# Mutating a minibinder against a bacterial transcriptional repressor

The target is a bacterial transcriptional repressor, or possibly one domain of it: MLSKTDRLEKIITKIGKQGYRMTPQRMAVLKVLIDNPRHPTVEQIHAEVEKDFPMTSLATTYKMVNLLKEMGEILEIDHSNAKAHYDGISSYPHPHLICTQCHSIIDLDLPSLPDIGELPQEVAQNTGYQITHFQFNFFGICPDCQENEL

The starting binder has 72 residues: GDYPFESLKEMYEMGYEVAQEKLGYTKEDLEKLSDDEIKKAFKKLQKEYRGNKEEYDKISLYMLILLFVRNN

Predicted structure:
């Protein structure tokens, strides 16, 4: 898996080769996504960008996030009734545990979990598909939400 | 693409050179400064280029890359 620095360079190169300009605002969004392993919403990304670039609009942030998603560089973590969260380390697959009530997201790092990094190759070999990406998520009800049941 | 640099390393080296040449920081100074102190210094430099968007944006990019690389 690429280091954060190598990952950033690869994305900058890919954006340039596709003819997009790397503006300071786009770089700031990308930095937020890659530098922190948290799963931010677009609003949270925008709040961080505003600290250095106060005139950046939410729409500008949203456009950059969508560009990265369309390029396959980040993953959108869908919630049924909540704002989407984004995983900036999509080049390294890891499991997420998602609460369907409060929408909390945690990275699942259990010692007994198998190495899922080889799954795309095995699936491609057995189906003939070219696999571009995958997600591995568990959906449930967190302990706090279980306690809040009437 | 539209940027003058082909690699992150090249952009980082240019940011370092700008800090030394325009702001007077040594390598030791940059290593000791906080992110906020570096941001303040680069924002002060940006003031000189407010009428020149291209140069203003380049300085912003140098700041962002310098901060990213030093923290990773």

The site is mostly helical. The target's Leu8, Ile12, Met22, Pro24, Met27, Ile34 and Phe53 offer a nonpolar surface, accompanied by its charged Lys4, Glu9, Lys31, Asp35 and Asp52. The binder lays helix 4 across this surface, supported by helices 1 and 3.

All structures and binding effects here are computed, not measured. Each variant mutates the template, meaning the best binder so far.

## 1. Isoleucine 65 to tyrosine

Ile65, in helix 4, rests against the target's Met27. With tyrosine here, the binder is predicted to bind less well. Tyr65 finds no lasting contact, so the large ring probably fits poorly where the compact side chain sat. The template stays.

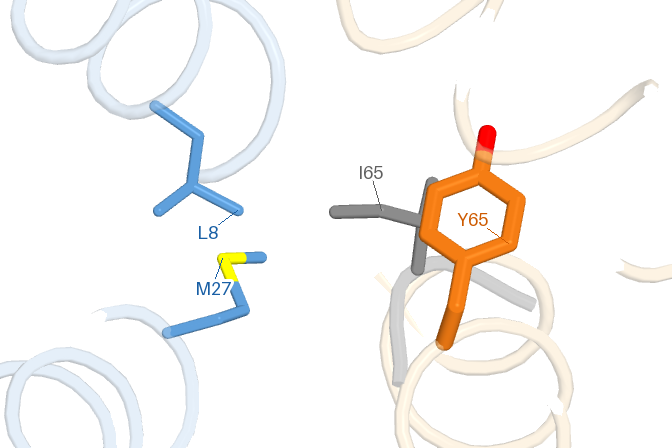
Isoleucine 65 to tyrosine, with the old side chain gray, the new one orange, and target Leu8 and Met27 blue. These views use one predicted model apiece and draw its polar contacts as dashes; the text goes by what most predictions agree on, which may be fewer bonds.

## 2. Leucine 8 to phenylalanine, isoleucine 65 to glutamate

The binder's Leu8, in helix 1, touches target Thr5, Leu8 and Glu9, with a backbone hydrogen bond to that glutamate. Ile65 touches target Met27. The predicted consequence is greatly weakened binding. No reliable pose emerges. Crowding at 8 or a charge against methionine could be responsible.

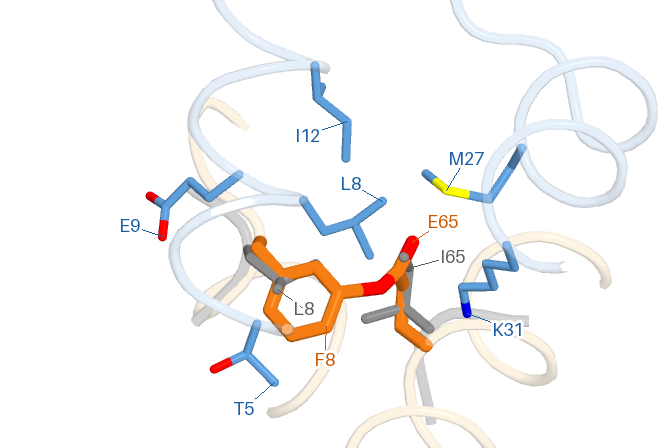
Leucine 8 to phenylalanine and isoleucine 65 to glutamate, with target Thr5, Leu8, Glu9 and Met27.

## 3. Leucine 61 to arginine

Leu61, in helix 4, covers target Pro24 and Met27. In simulations of the complex, the arginine variant is predicted to bind far less favorably than the template. Its placement becomes uncertain, plausibly because this nonpolar patch cannot compensate for burying a charge.

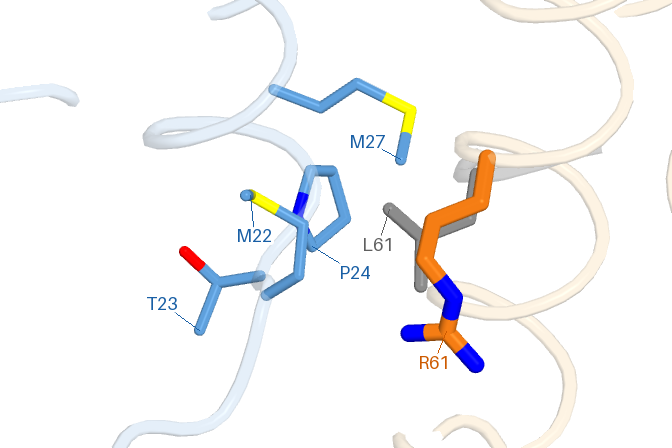
Leucine 61 to arginine, with target Met22, Thr23, Pro24 and Met27.

## 4. Leucine 64 to phenylalanine, asparagine 72 to arginine

Leu64, in helix 4, sits among target Pro24, Met27, Ala28 and Phe53. The terminal Asn72 touches target Lys4 and hydrogen-bonds to target Asp35. The computed outcome is a large loss of binding. There is no dependable structure to inspect, and this pair alone cannot apportion the blame.

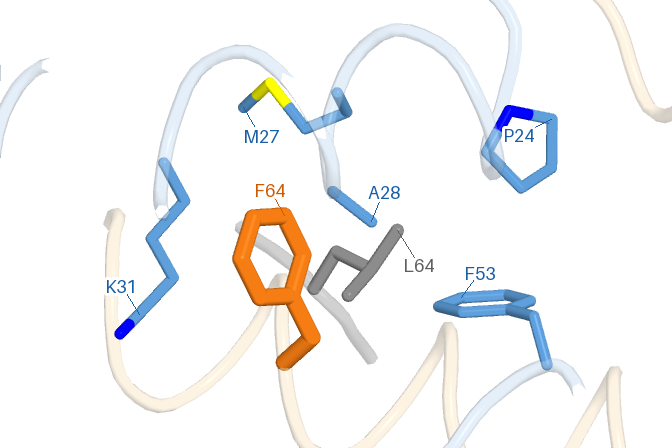
Leucine 64 to phenylalanine, with target Pro24, Met27, Ala28 and Phe53.

## 5. Leucine 64 to phenylalanine

Only Leu64 changes, within the same nonpolar cluster. The prediction flags this variant as probably looser than the template. Phe64 keeps target Met27, Ala28 and Phe53 but loses Pro24, and binder Leu61 comes off target Met27, suggesting that the ring is too bulky. The milder predicted loss implies that arginine 72 adds harm in variant 4.

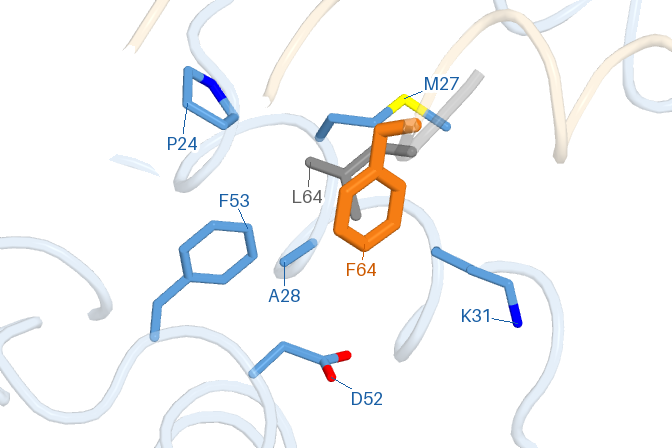
Leucine 64 to phenylalanine, with target Pro24, Met27, Ala28, Lys31 and Phe53.

## 6. Aspartate 2 to asparagine

Asp2, in the opening loop, only grazes target Arg21. With asparagine included, the binder is expected to track the template closely. Asn2 makes the same glancing contact, so the charge seems to matter little. The mutation is not kept.

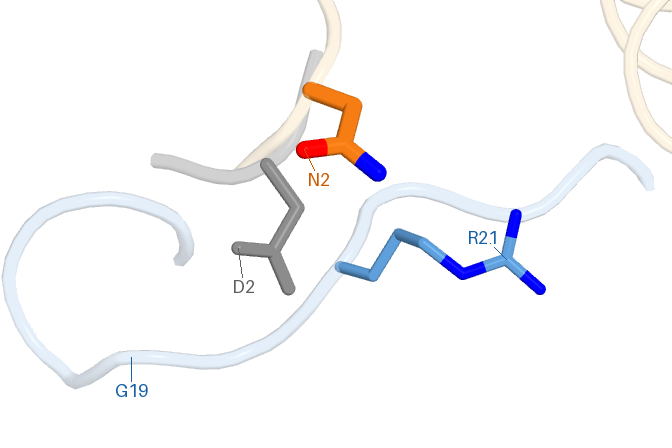
Aspartate 2 to asparagine, with target Gly19 and Arg21.

## 7. Phenylalanine 68 to arginine

Phe68, in helix 4, nestles among target Lys4, Thr5, Leu8, Lys31, Ile34 and Asp35. Arginine is modeled here, and it appears to impair binding severely. Arg68 brings a positive charge close to target Lys31, the binder shifts, and its Lys39 loses a salt bridge to target Asp52. Repulsion and lost aromatic packing probably both contribute.

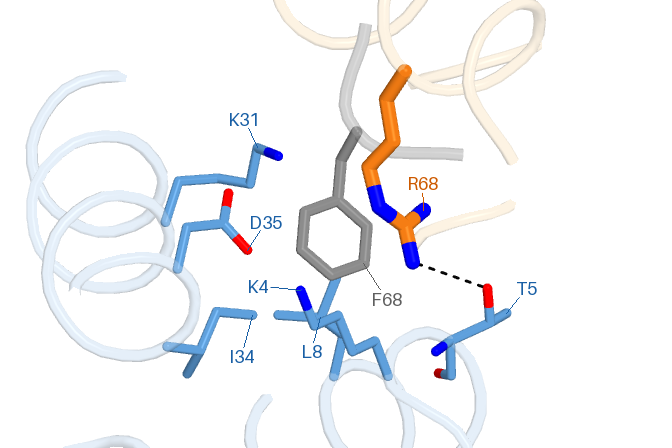
Phenylalanine 68 to arginine, with target Lys4, Leu8, Lys31 and Ile34.

## 8. Serine 60 to proline, isoleucine 65 to valine

Ser60, in helix 4, meets target Pro24 and Phe53, while Ile65 meets target Met27. The predicted consequence is much weaker binding. Pro60 retains only Phe53, Val65 hardly reaches Met27, and binder Asp57 and Leu64 lose target Pro24. Proline may distort the helix, though the shorter valine could share the blame.

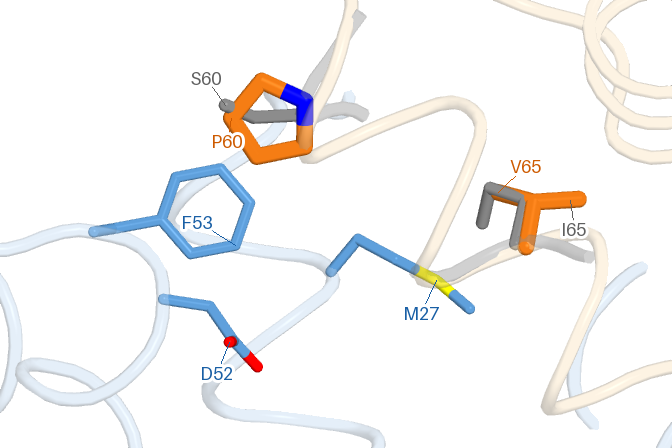
Serine 60 to proline and isoleucine 65 to valine, with the old binder overlaid on the new pose beside target Met27, Asp52 and Phe53.

## 9. Serine 60 to leucine

Ser60 offers target Pro24 and Phe53 a small, polar side chain. In simulations, the leucine variant is predicted to bind more favorably than the template. Leu60 touches the same partners, probably covering their nonpolar rings better while also favoring the helix. That apparently outweighs losses elsewhere, including the backbone hydrogen bond to target Glu9. This variant becomes the template.

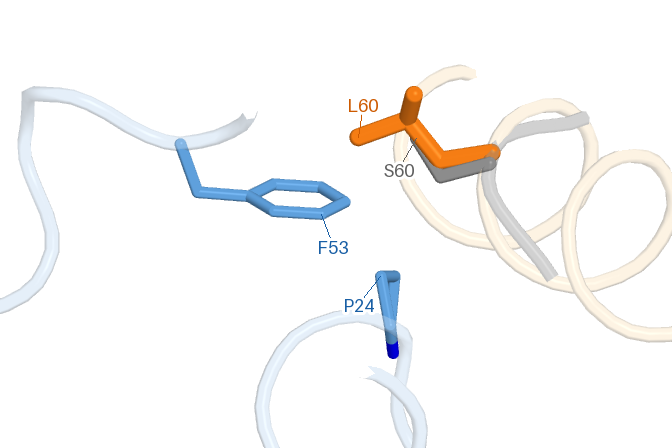
Serine 60 to leucine, with target Pro24 and Phe53.

## 10. Lysine 43 to phenylalanine, glutamate 54 to aspartate

Lys43, in helix 3, forms a salt bridge with target Asp52, while Glu54, in helix 4, has no persistent partner. The computed outcome is a gain in binding. Phe43 lies against target Asp52 and Phe53, and Asp54 just brushes target Arg21. The aromatic packing looks the likelier cause, but neither mutation is tested alone. Both join the template.

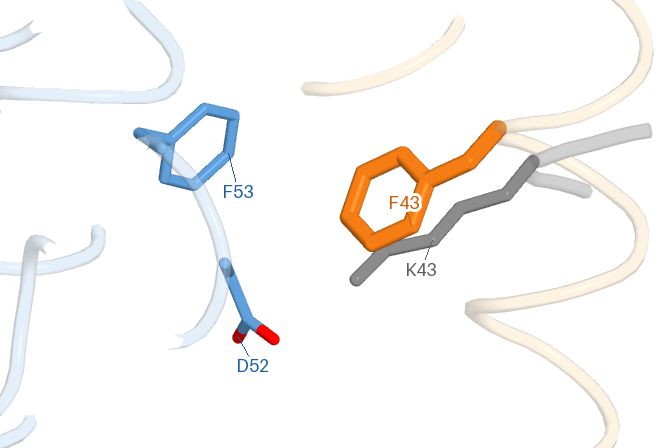
Lysine 43 to phenylalanine, with target Asp52 and Phe53.

## 11. Phenylalanine 68 to leucine, valine 69 to threonine

Phe68 now contacts target Lys4, Thr5, Leu8, Met27, Lys31 and Ile34, and its neighbor Val69 touches target Thr5. The prediction flags this pair as probably far looser than the template. Leu68 loses Thr5 and Met27, though its backbone hydrogen-bonds to Lys4, and Thr69 only skims the target. Thinner packing is the likely cost.

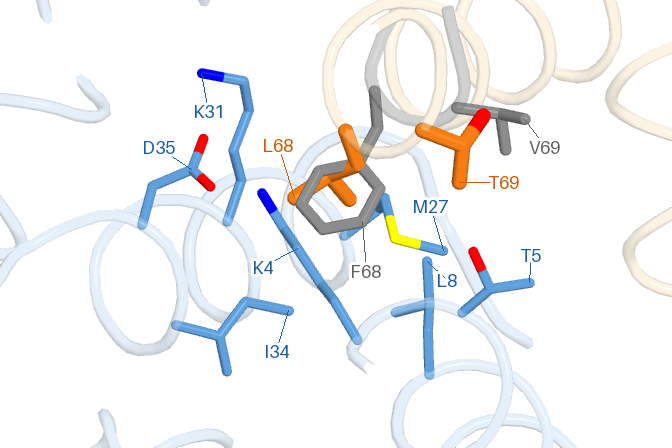
Phenylalanine 68 to leucine and valine 69 to threonine, with target Lys4, Thr5, Leu8, Met27 and Lys31.

## 12. Phenylalanine 68 to leucine

Phe68, with those same contacts, now changes alone. With leucine there, the binder is expected to underperform the template by a wide margin. Leu68 holds target Leu8, Lys31 and Ile34 but misses Lys4, Thr5 and Met27. Being hydrophobic seems insufficient without the ring's reach, and this mutation could account for variant 11 by itself.

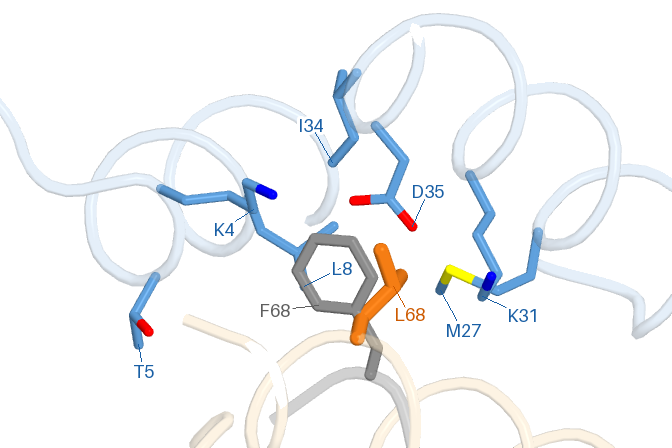
Phenylalanine 68 to leucine, with target Lys4, Thr5, Leu8, Met27 and Ile34.

## 13. Phenylalanine 43 to tyrosine, asparagine 72 to tyrosine

Phe43 leans on target Asp52 and Phe53, and Asn72 on target Lys4. Modeled together, the tyrosines appear to impair binding greatly. Tyr43 loses Phe53 and scarcely meets Asp52, while Tyr72 keeps Lys4 and hydrogen-bonds to target Asp35. The hydroxyl at 43 may disrupt packing, but Tyr72 could also disturb binder Phe68, which loses target Lys31.

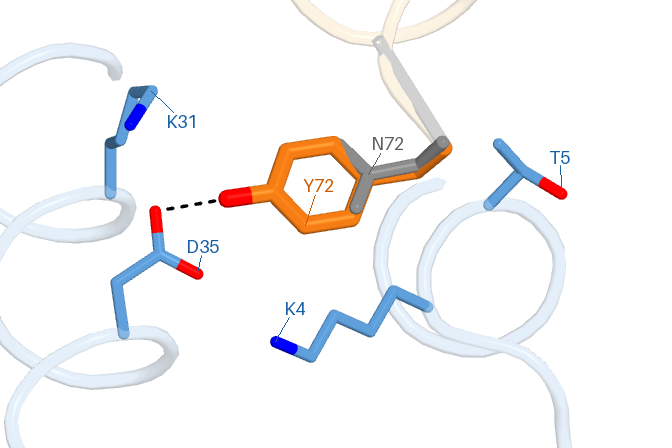
Asparagine 72 to tyrosine, with target Lys4, Thr5, Lys31 and Asp35.

## 14. Leucine 61 to tryptophan

In this template, Leu61 touches target Met22 and Met27. The predicted consequence of tryptophan is sharply weakened binding. Trp61 adds target Thr23 and Pro24, but binder Phe43 loses target Phe53 and binder Ile65 loses target Met27. The bulky ring seems to gain its contacts at the expense of the wider fit.

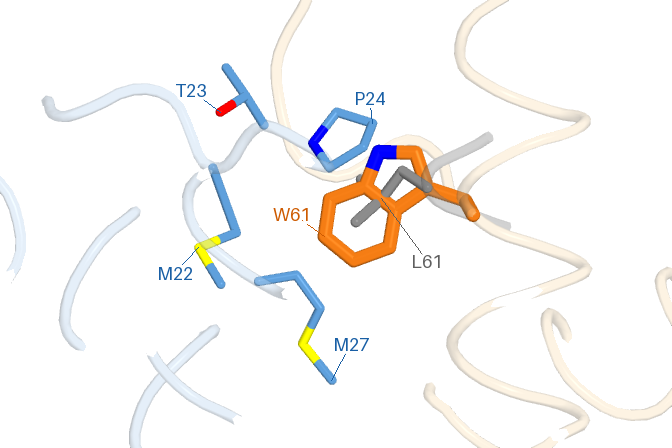
Leucine 61 to tryptophan, with target Met22, Thr23, Pro24 and Met27.

## 15. Leucine 8 to aspartate, leucine 64 to lysine

Binder Leu8 rests on target Thr5, Leu8 and Glu9, and Leu64 on target Pro24, Met27 and Phe53. In simulations, this variant is predicted to bind far less favorably than the template. It cannot be placed reliably. Aspartate could repel target Glu9, and lysine would put a charge in the nonpolar center, so either might be responsible.

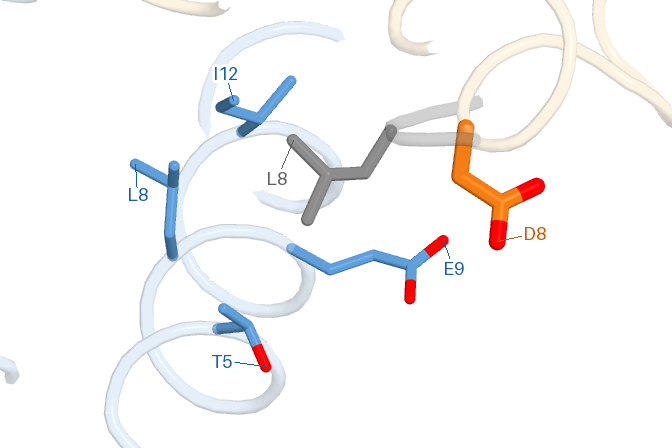
Leucine 8 to aspartate, overlaid on the earlier design's pose beside target Thr5, Leu8, Glu9 and Ile12.

## 16. Tyrosine 3 to glutamate, phenylalanine 5 to tyrosine

Neither of these loop residues holds a stable target contact in the template. The computed outcome is no real change in binding. Glu3 stays free and Tyr5 reaches target Gly16, a contact apparently too peripheral to matter. Neither mutation is kept.

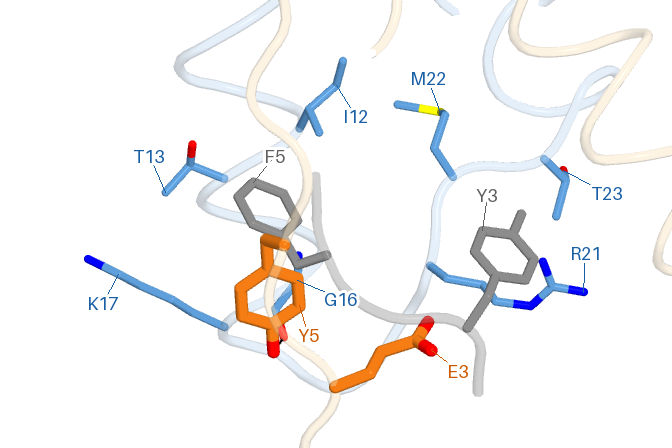
Tyrosine 3 to glutamate and phenylalanine 5 to tyrosine, with target Ile12, Gly16, Arg21 and Met22.

## 17. Lysine 39 to leucine, leucine 61 to methionine

Lys39, in helix 3, lies against target Asp52 in a salt bridge, and Leu61 contacts target Met22 and Met27. The prediction flags this variant as probably much looser than the template. No trustworthy arrangement emerges, so contacts cannot explain the loss. Removing the charge pair and adding a more flexible side chain at 61 are both candidates.

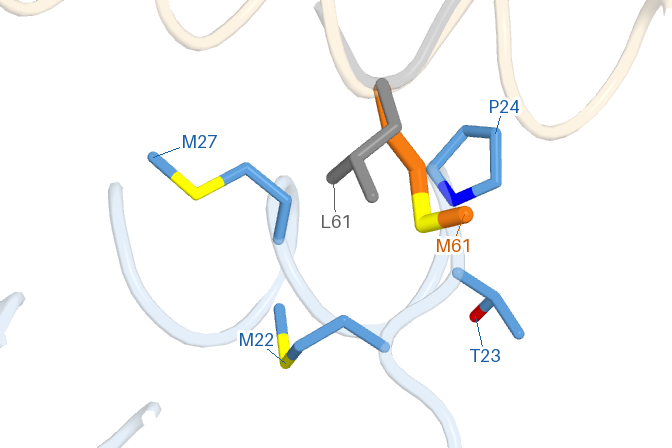
Leucine 61 to methionine, overlaid on the earlier design's pose beside target Met22, Thr23, Pro24 and Met27.

## 18. Phenylalanine 5 to tyrosine, serine 7 to proline

In the opening loop, Phe5 has no regular partner and Ser7 grazes target Glu9. With both mutations, the binder is expected to stay level with the template. Pro7 still grazes Glu9, while Tyr5 touches target Ile12, Gly16 and Met22 and hydrogen-bonds to the Met22 backbone. Binder Asp54 also gains a salt bridge to target Arg21. Why these additions bring no benefit is unclear. The template stays.

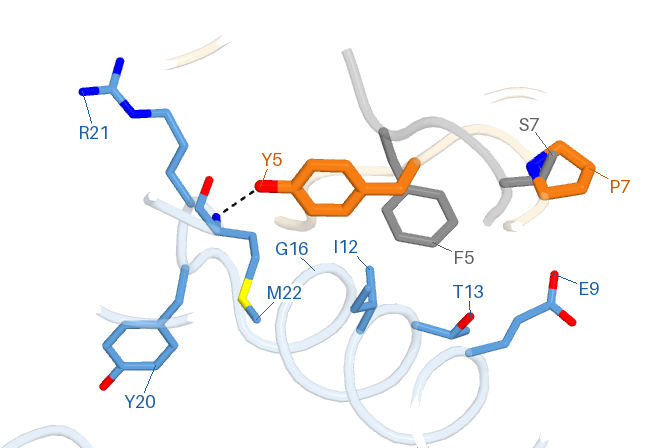
Phenylalanine 5 to tyrosine and serine 7 to proline, with target Glu9, Ile12, Gly16 and Met22.

## What this target wants from a binder

The best design overall is variant 10: GDYPFESLKEMYEMGYEVAQEKLGYTKEDLEKLSDDEIKKAFFKLQKEYRGNKDEYDKILLYMLILLFVRNN

It carries serine 60 to leucine, lysine 43 to phenylalanine and glutamate 54 to aspartate. It is predicted to bind far better than the starting design, with a confidently modeled interface.

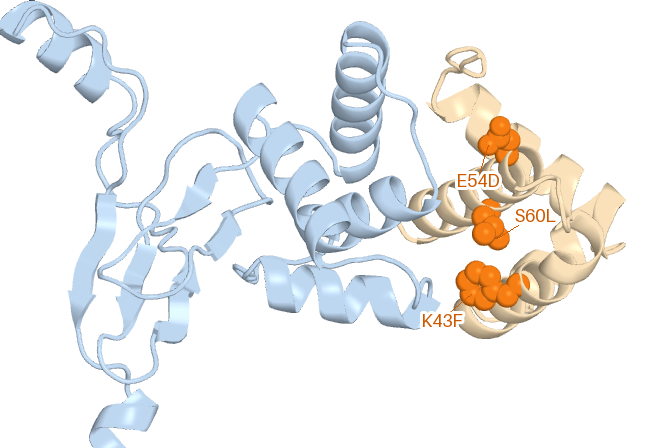
The final complex, with the target pale blue, the binder pale orange, and side chains that differ from the start as orange spheres.

The predictions favor a nonpolar face on helix 4, with each side chain sized to its place. That means leucines at 60, 61 and 64 over the target's Met22, Pro24, Met27 and Phe53, isoleucine at 65 against target Met27, and phenylalanine at 68 spanning target Thr5, Leu8, Lys31 and Ile34.

Around that face, the favored design keeps binder Leu8 on the target's first helix, Lys39 paired with target Asp52, and Phe43 against target Phe53. Evidence for those three comes only from paired mutations. The binder's opening loop tolerates the changes tried without rewarding them.

The predictions argue against charges on the nonpolar face, larger aromatic rings at 61, 64 or 65, a smaller side chain at 68, and probably proline at 60. They favor adding nonpolar surface near target Pro24 and Phe53, provided the central packing largely survives.